Designing a minibinder for sand fly POP5

The target is ribonuclease P/MRP protein subunit POP5 from Phlebotominae.

Target sequence: MVRVKYRYTLVKIVTPHGKLFRPPITDLAESLRAFCLKSYGDVGLASVQSLKIKYIDEISPIFIVRLRHGPHRFMTSIFPLLKQIDGNLIKLECLLTTSTIKRIYMFLLENTEKVLLPEQKKILPKAETS

Starting binder sequence: HHHHSAAMAKLVGTIVNLGARKKVSRKNLKKSIKTLKRAAKKIAKHDKKLAKKLNKQIKKLEKIAKSKKIDKKKIIKVKKQMIKIVKKAL

A model of the two together, with the target as the first chain:
Amino acid sequence: MVRVKYRYTLVKIVTPHGKLFRPPITDLAESLRAFCLKSYGDVGLASVQSLKIKYIDEISPIFIVRLRHGPHRFMTSIFPLLKQIDGNLIKLECLLTTSTIKRIYMFLLENTEKVLLPEQKKILPKAETS
Amino acid sequence: HHHHSAAMAKLVGTIVNLGARKKVSRKNLKKSIKTLKRAAKKIAKHDKKLAKKLNKQIKKLEKIAKSKKIDKKKIIKVKKQMIKIVKKAL
């Protein structure tokens, strides 16, 4: 008897010079699966094949990936190692891994500055002069 | 199922990005309002109290969007209130 348990990871795509990079979800998913295959072979690929990815909004470089509990560790282990997507230099920054999407929403609402682009951060301090 | 709906994700993402841009764009504010209204309508099917509180704040954003000068400070004030409302409901 096995209950399906999930893990949700909030990930930020960091680029040189802080430019927004939001690849199509299919390219992002394929890159993650391909790197799991390269890193861990067929076991790694099979373990993360059920991943689901979504962007949280239109303009931030933040996405949520859902994986089954246990196998999610294959994915989280590769985030610091993956350096390129679609020929673009990137770093993946894991902000939070949790069992409930509620905690991701709470984190986003409490940490709006951490999810914004560097360009937006610079502007926000000037705009908050009241 | 409904606790993880697309409506909640769009609501949270839109709230986070209210007032985040350098330049205040009436077009972008109107787009955000439209997204917030759609999310609140879907939420109302399962949580009428939350939807009512959100709609009050959305009306404030509509008034801001109709003004001659869009005041970013007022947008941020509404954003902070919407954050408080949603955090209580989570």

Everything said here about structure and binding comes from computational prediction, not from measurement.

The first round puts glutamate in place of the binder's Lys79, which rests on target Thr112, and phenylalanine in place of its Leu90, which lies against target Lys102, Tyr105 and Met106. Is this favourable for binding? It is predicted to be unfavourable, so the starting design remains the incumbent, the best so far. Phe90 keeps those neighbours but loses a backbone hydrogen bond to Lys102, and Glu79 finds no steady partner. Either loss could matter.

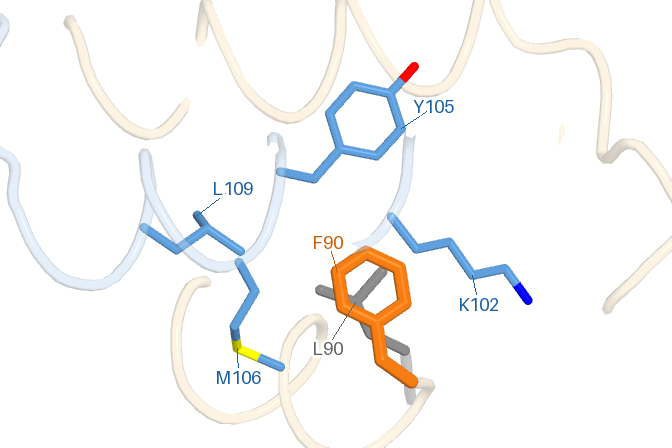
Phenylalanine in place of Leu90 near target Lys102, Tyr105 and Met106, with the old side chain gray, the new one orange and target residues blue. Each close-up shows one of several predicted models, with close polar atoms joined by dashes; only those that persist from model to model count as bonds in the text.

Does it help or hurt to put tryptophan in place of Met8 and methionine in place of Ala9, two first-helix residues that touch target Tyr105? The prediction is that it helps, and both swaps carry forward. Trp8 stays on Tyr105, while Met9 also reaches target Lys54, Tyr55 and Ile101. The larger side chains probably bury more nonpolar surface. The binder's His3 also gains contacts with target Lys102 and Tyr105.

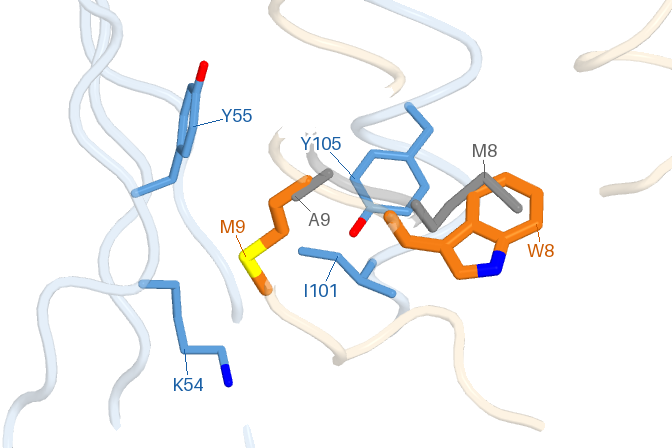
Tryptophan at 8 and methionine at 9, with target Lys54, Tyr55, Ile101 and Tyr105.

Should we expect a boost from isoleucine in place of Arg21, a loop residue on target Ile59, with tyrosine in place of Leu90, now on target Tyr105 and Met106? No, expect a decline. Ile21 leaves Ile59 and only grazes target Ile123, Tyr90 trades Tyr105 for target Lys102, and the binder's His3 loses its new contacts. The lost packing may explain the decline.

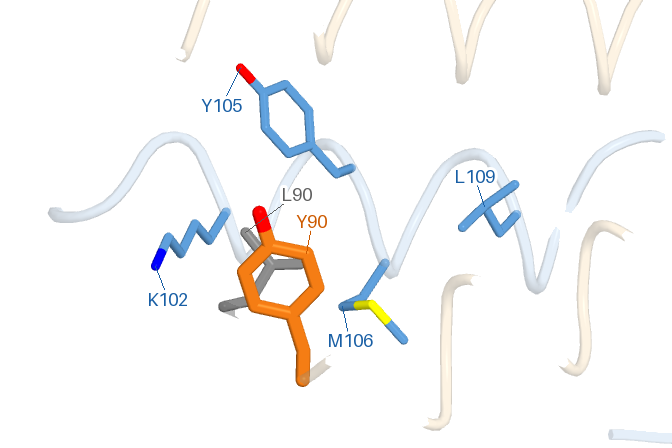
Tyrosine in place of Leu90, with target Lys102, Tyr105, Met106 and Leu109.

Take arginine in place of Lys31, which forms a salt bridge with target Glu58, and lysine in place of Val86, which meets target Leu109 from the fourth helix. True or false: this variant binds less tightly than the incumbent? True, by a wide predicted margin. No reliable bound arrangement emerges, so there are no contacts to read. A charge pressed against leucine is the likelier culprit, since the other swap is conservative.

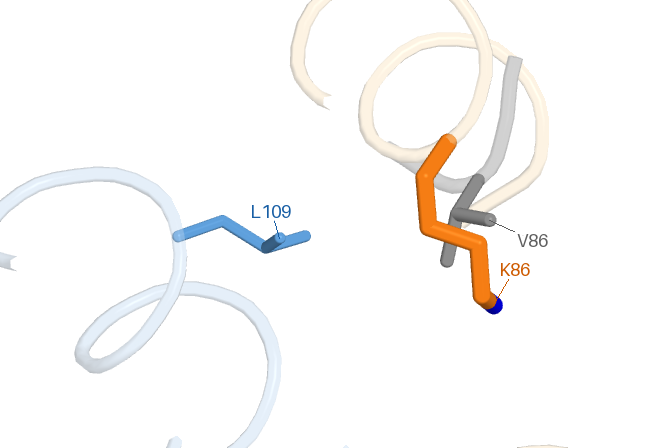
Lysine in place of Val86, with target Leu109.

Is complex formation favoured by proline in place of Lys10 and tyrosine in place of Ile15, first-helix residues that just brush target Tyr55 and Leu109, respectively? It is strongly disfavoured in the model. The binder shifts on the target, Pro10 still only brushes Tyr55, and Tyr15 makes no lasting contact. Proline may disturb the helix, though the tyrosine could contribute too.

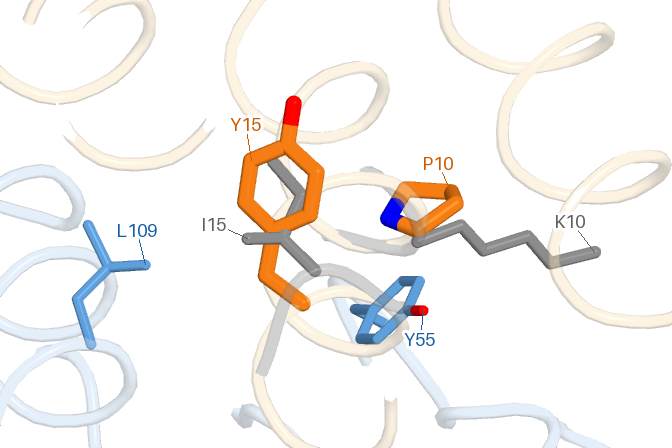
Proline at 10 and tyrosine at 15 near target Tyr55 and Leu109, with the old binder laid onto the new pose.

The next round tries aspartate in place of His4, which touches target Tyr8 and Ile101, and threonine in place of Ala20, which grazes target Leu116. Are these loop swaps favourable or unfavourable? They are computed to be favourable, and both join the incumbent. Asp4 keeps a hydrogen bond to Tyr8 and adds salt bridges to target Lys54 and Arg66, so a negative charge seems to suit this basic patch. Thr20 settles on Leu116 and hydrogen-bonds to target Gln120. Either or both may supply the gain.

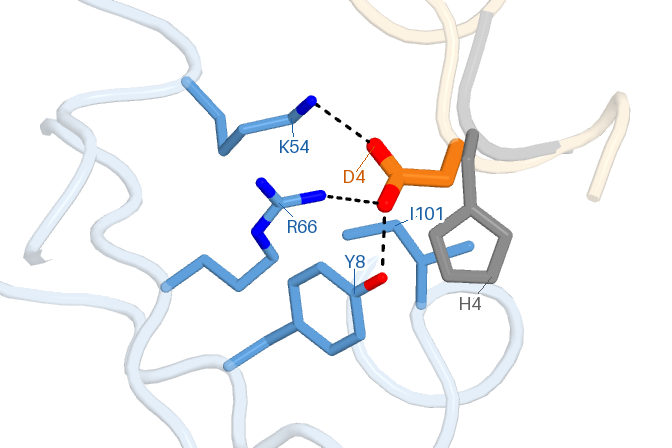
Aspartate in place of His4, with target Tyr8, Lys54, Arg66 and Ile101.

Does binding gain or suffer with arginine in place of Lys22, a loop residue on target Ile123, and tyrosine in place of Leu90, beside target Lys102, Tyr105 and Met106? It is predicted to suffer badly. Both new residues keep their neighbours, and Tyr90 even adds a backbone hydrogen bond to Lys102, so local contacts do not explain this. Elsewhere, the binder's His3 loses its hold and Asp4 loses its hydrogen bond to target Tyr8.

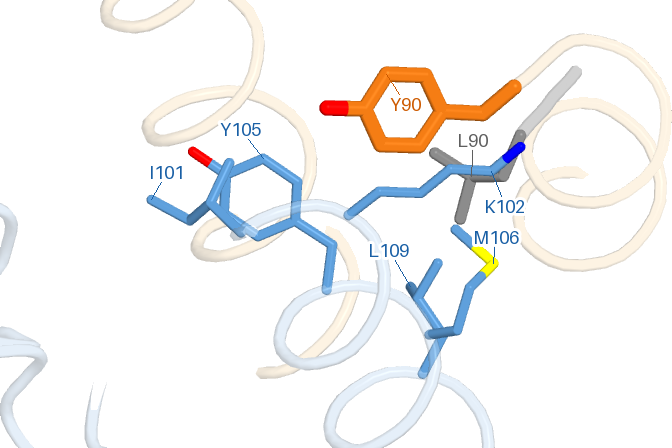
Tyrosine in place of Leu90, with target Ile101, Lys102, Tyr105, Met106 and Leu109.

Consider tryptophan in place of Asp4, partner to target Tyr8, Lys54 and Arg66, and methionine in place of Val12, which sits on target Tyr105, Leu108 and Leu109. Is a boost likely? No, expect a steep decline. Trp4 turns to target Ile101, Lys102 and Tyr105, while Met12 loses Leu108 and the binder's His3 lets go. Added bulk apparently cannot make up for the lost salt bridges and packing.

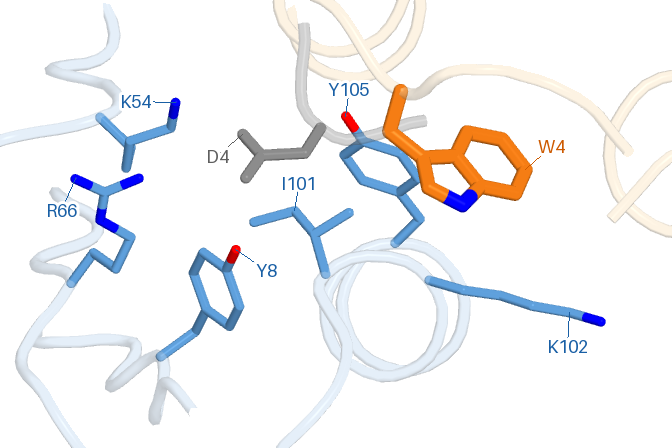
Tryptophan in place of Asp4, with target Tyr8, Lys54, Arg66, Ile101, Lys102 and Tyr105.

Now comes glutamate in place of Ile15, at the fringe of target Leu109, with arginine in place of Lys22, on target Ile123. True or false: binding is looser than the incumbent's? True, according to the prediction. Arg22 keeps Ile123 and gains a salt bridge to target Glu119, while Glu15 still skims Leu109. A charge near that nonpolar surface may cost more than the bridge earns.

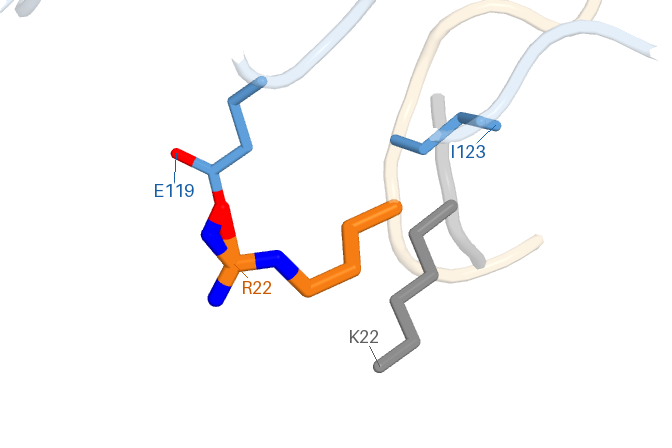
Arginine in place of Lys22, with target Glu119 and Ile123.

The binder's Asn17 hydrogen-bonds to target Asp57 and Ser60 and touches Ile59, while its Lys72 grazes target Ile123. Is the complex favoured by threonine in place of Asn17 and arginine in place of Lys72? The model favours it, and this becomes the incumbent. Thr17 gives up the hydrogen bonds but nestles against Ile59 and Ser60, and Arg72 lies more fully on Ile123. Binder residues Met9 and Thr20 gain target Ile64 and Leu124, respectively. Better packing seems to outweigh the lost bonds, including Thr20's to target Gln120.

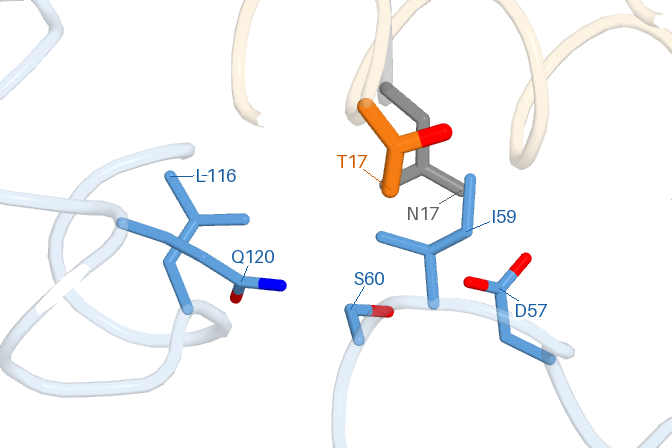
Threonine in place of Asn17, with target Asp57, Ile59 and Ser60.

Is it favourable to put threonine in place of both Ser5, which skims target Tyr105, and Leu18, which has no steady target contact? It is predicted to be very unfavourable. Thr5 makes only glancing contacts and Thr18 nothing steady, while the binder's His3 loses its contacts and Asp4 its hydrogen bond. The cause is unclear, although Leu18 might support the binder's own fold.

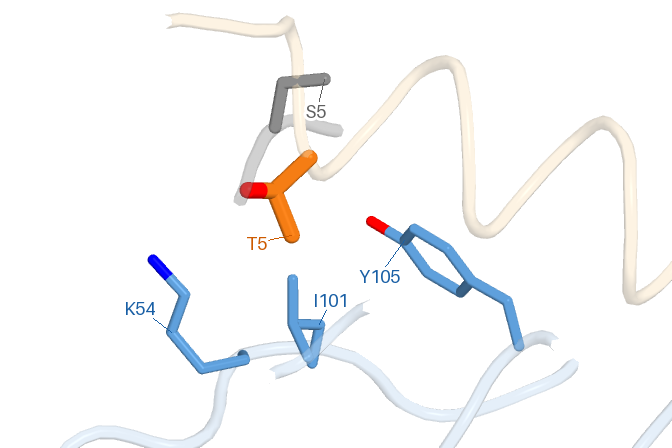
Threonine in place of Ser5, with target Lys54, Ile101 and Tyr105.

Take histidine in place of Asp4, now paired with target Tyr8 and Lys54, and arginine in place of Val16, which rests on target Leu108, Leu109 and Thr112. Does this help or hurt? It hurts predicted binding. His4 forfeits the salt bridge. Arg16 bonds to target Asp57, Ser60 and the Val115 backbone but leaves Leu109 and Thr112, and binder residues 9, 17 and 20 each lose a neighbour. The new polar bonds probably fail to repay these losses.

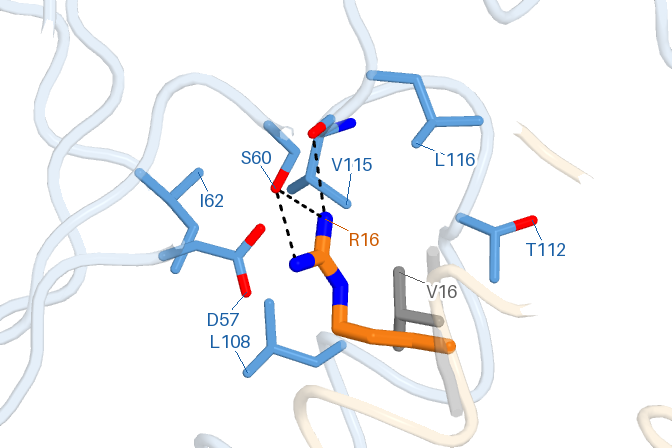
Arginine in place of Val16, with target Asp57, Ser60, Leu108, Thr112 and Val115.

Should we expect a boost from arginine in place of His3, which contacts target Lys102 and Tyr105, and tryptophan in place of Val16, on target Leu108, Leu109 and Thr112? No, expect a large drop. Arg3 loses Lys102, perhaps through charge repulsion. Trp16 spreads to target Asp57, Ser60, Ile62 and Val115 but leaves Leu109, and the binder's Met9 and Thr17 again lose neighbours. As with arginine, a large residue at 16 may unseat the helix.

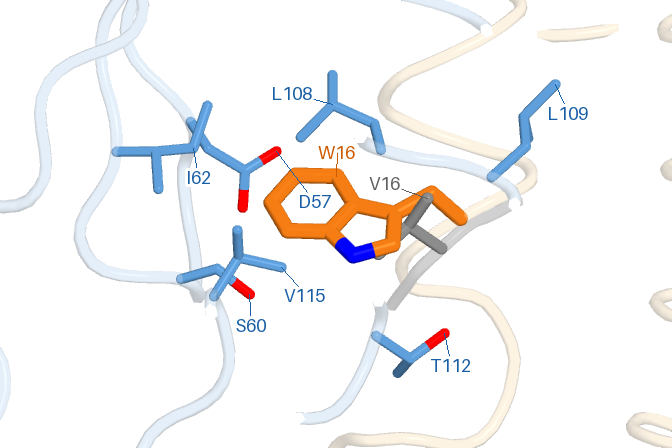
Tryptophan in place of Val16, with target Asp57, Ser60, Ile62, Leu108, Leu109, Thr112 and Val115.

Another round puts leucine in place of Ile15, bordering target Leu109, and glutamate in place of Lys31, the salt-bridge partner of target Glu58. True or false: this binds less tightly? False; predicted binding is roughly equal, and the incumbent stays. Leu15 brushes Leu109 as before, and Glu31 has no steady partner, which suggests that the bridge contributes little.

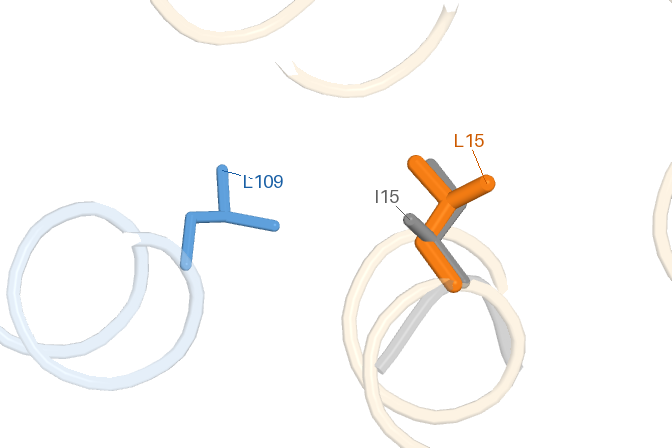
Leucine in place of Ile15, with target Leu109.

The binder's Thr17 touches target Ile59 and Ser60, and its Lys87 lies on target Met106 and Leu109 while bridging to Glu110. Is the complex favoured by methionine in place of Thr17 and phenylalanine in place of Lys87? It is disfavoured in the prediction. Met17 adds target Leu116, and Phe87 keeps the packing but cannot form the salt bridge. That loss is a plausible cause, though Met17 may share the blame.

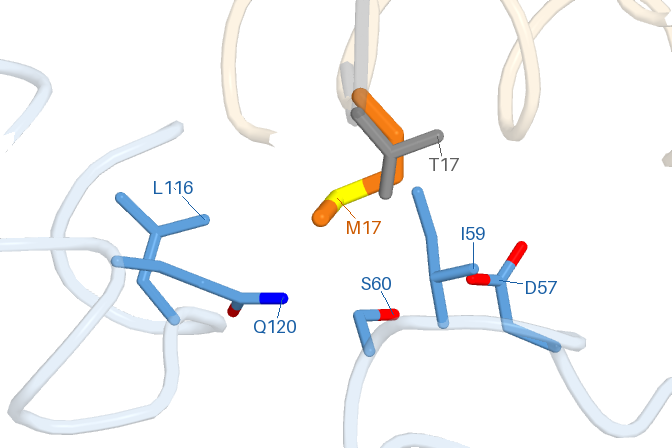
Methionine in place of Thr17, with target Ile59, Ser60 and Leu116.

What about phenylalanine in place of Trp8, on target Tyr105, and alanine in place of Met9, which spans target Lys54, Tyr55, Ile64, Ile101 and Tyr105? The pair is computed to be unfavourable. Phe8 still meets Tyr105, but Ala9 retains only the two tyrosines. This fits the idea that reach matters at 9, though the smaller ring at 8 may also cost something.

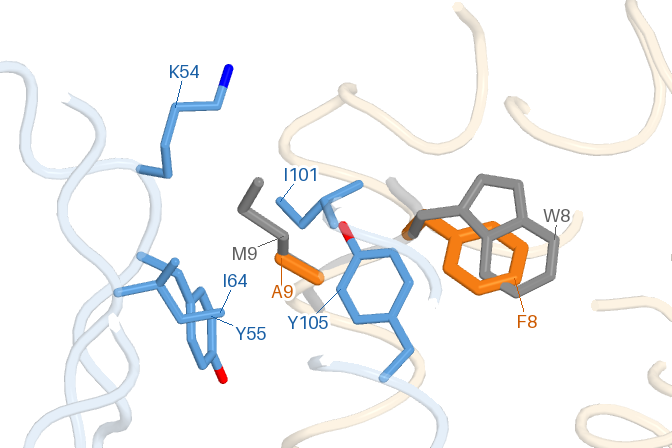
Phenylalanine at 8 and alanine at 9, with target Lys54, Tyr55, Ile64, Ile101 and Tyr105.

Does it help or hurt to put leucine in place of Ile15, at the edge of target Leu109, and histidine in place of Lys80, which has no steady target partner? Neither, the prediction says, and the incumbent stands. Leu15 again only grazes Leu109. His80 picks up target Glu128, a peripheral contact that seems to add little.

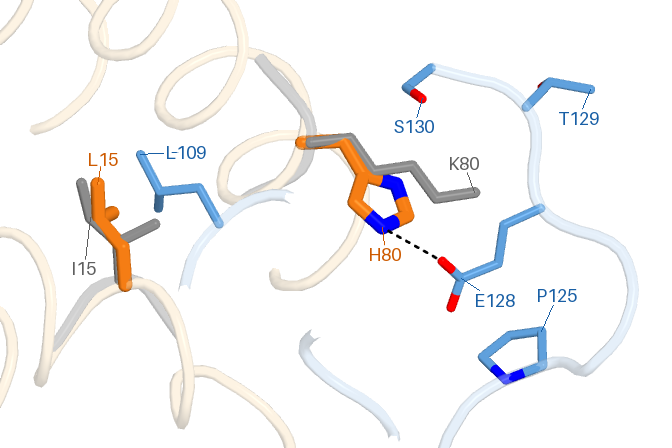
Leucine at 15 and histidine at 80, with target Leu109 and Glu128.

The best design overall carries Asp4, Trp8, Met9, Thr17, Thr20 and Arg72. Its interface is confidently modelled, and it is predicted to bind far better than the start.

Final binder sequence: HHHDSAAWMKLVGTIVTLGTRKKVSRKNLKKSIKTLKRAAKKIAKHDKKLAKKLNKQIKKLEKIAKSKKIDRKKIIKVKKQMIKIVKKAL

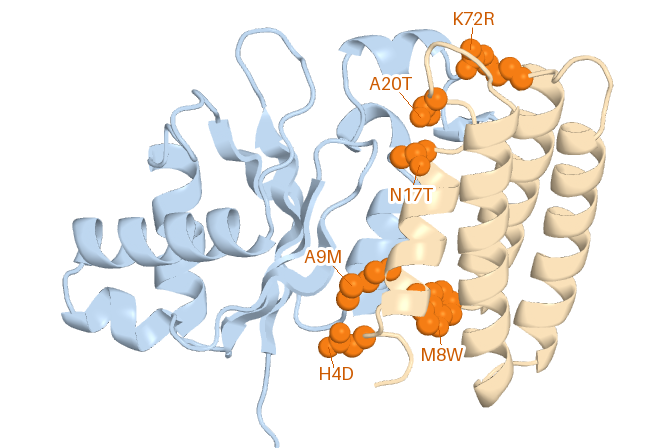
The final complex, with the target pale blue, the binder pale orange and the side chains that differ from the start as orange spheres.

The predictions favour a binder that covers the target's helical face around Tyr105, Leu108 and Leu109 with well-fitted nonpolar side chains. That means large ones at binder positions 8 and 9, compact valines at 12, 16 and 86, and isoleucine at 83 and leucine at 90. Around this core, they favour aspartate at 4 near target Lys54, histidine at 3, lysine at 87 facing target Glu110, threonines at 17 and 20, and arginine at 72 on target Ile123.

Because swaps came in pairs, each preference is an inference. The predictions argue against bulk at 16, aromatic rings at 90, charge at 15 or 86, proline in the first helix, and giving up the negative charge at 4. Extra contacts look worthwhile mainly when the existing packing survives.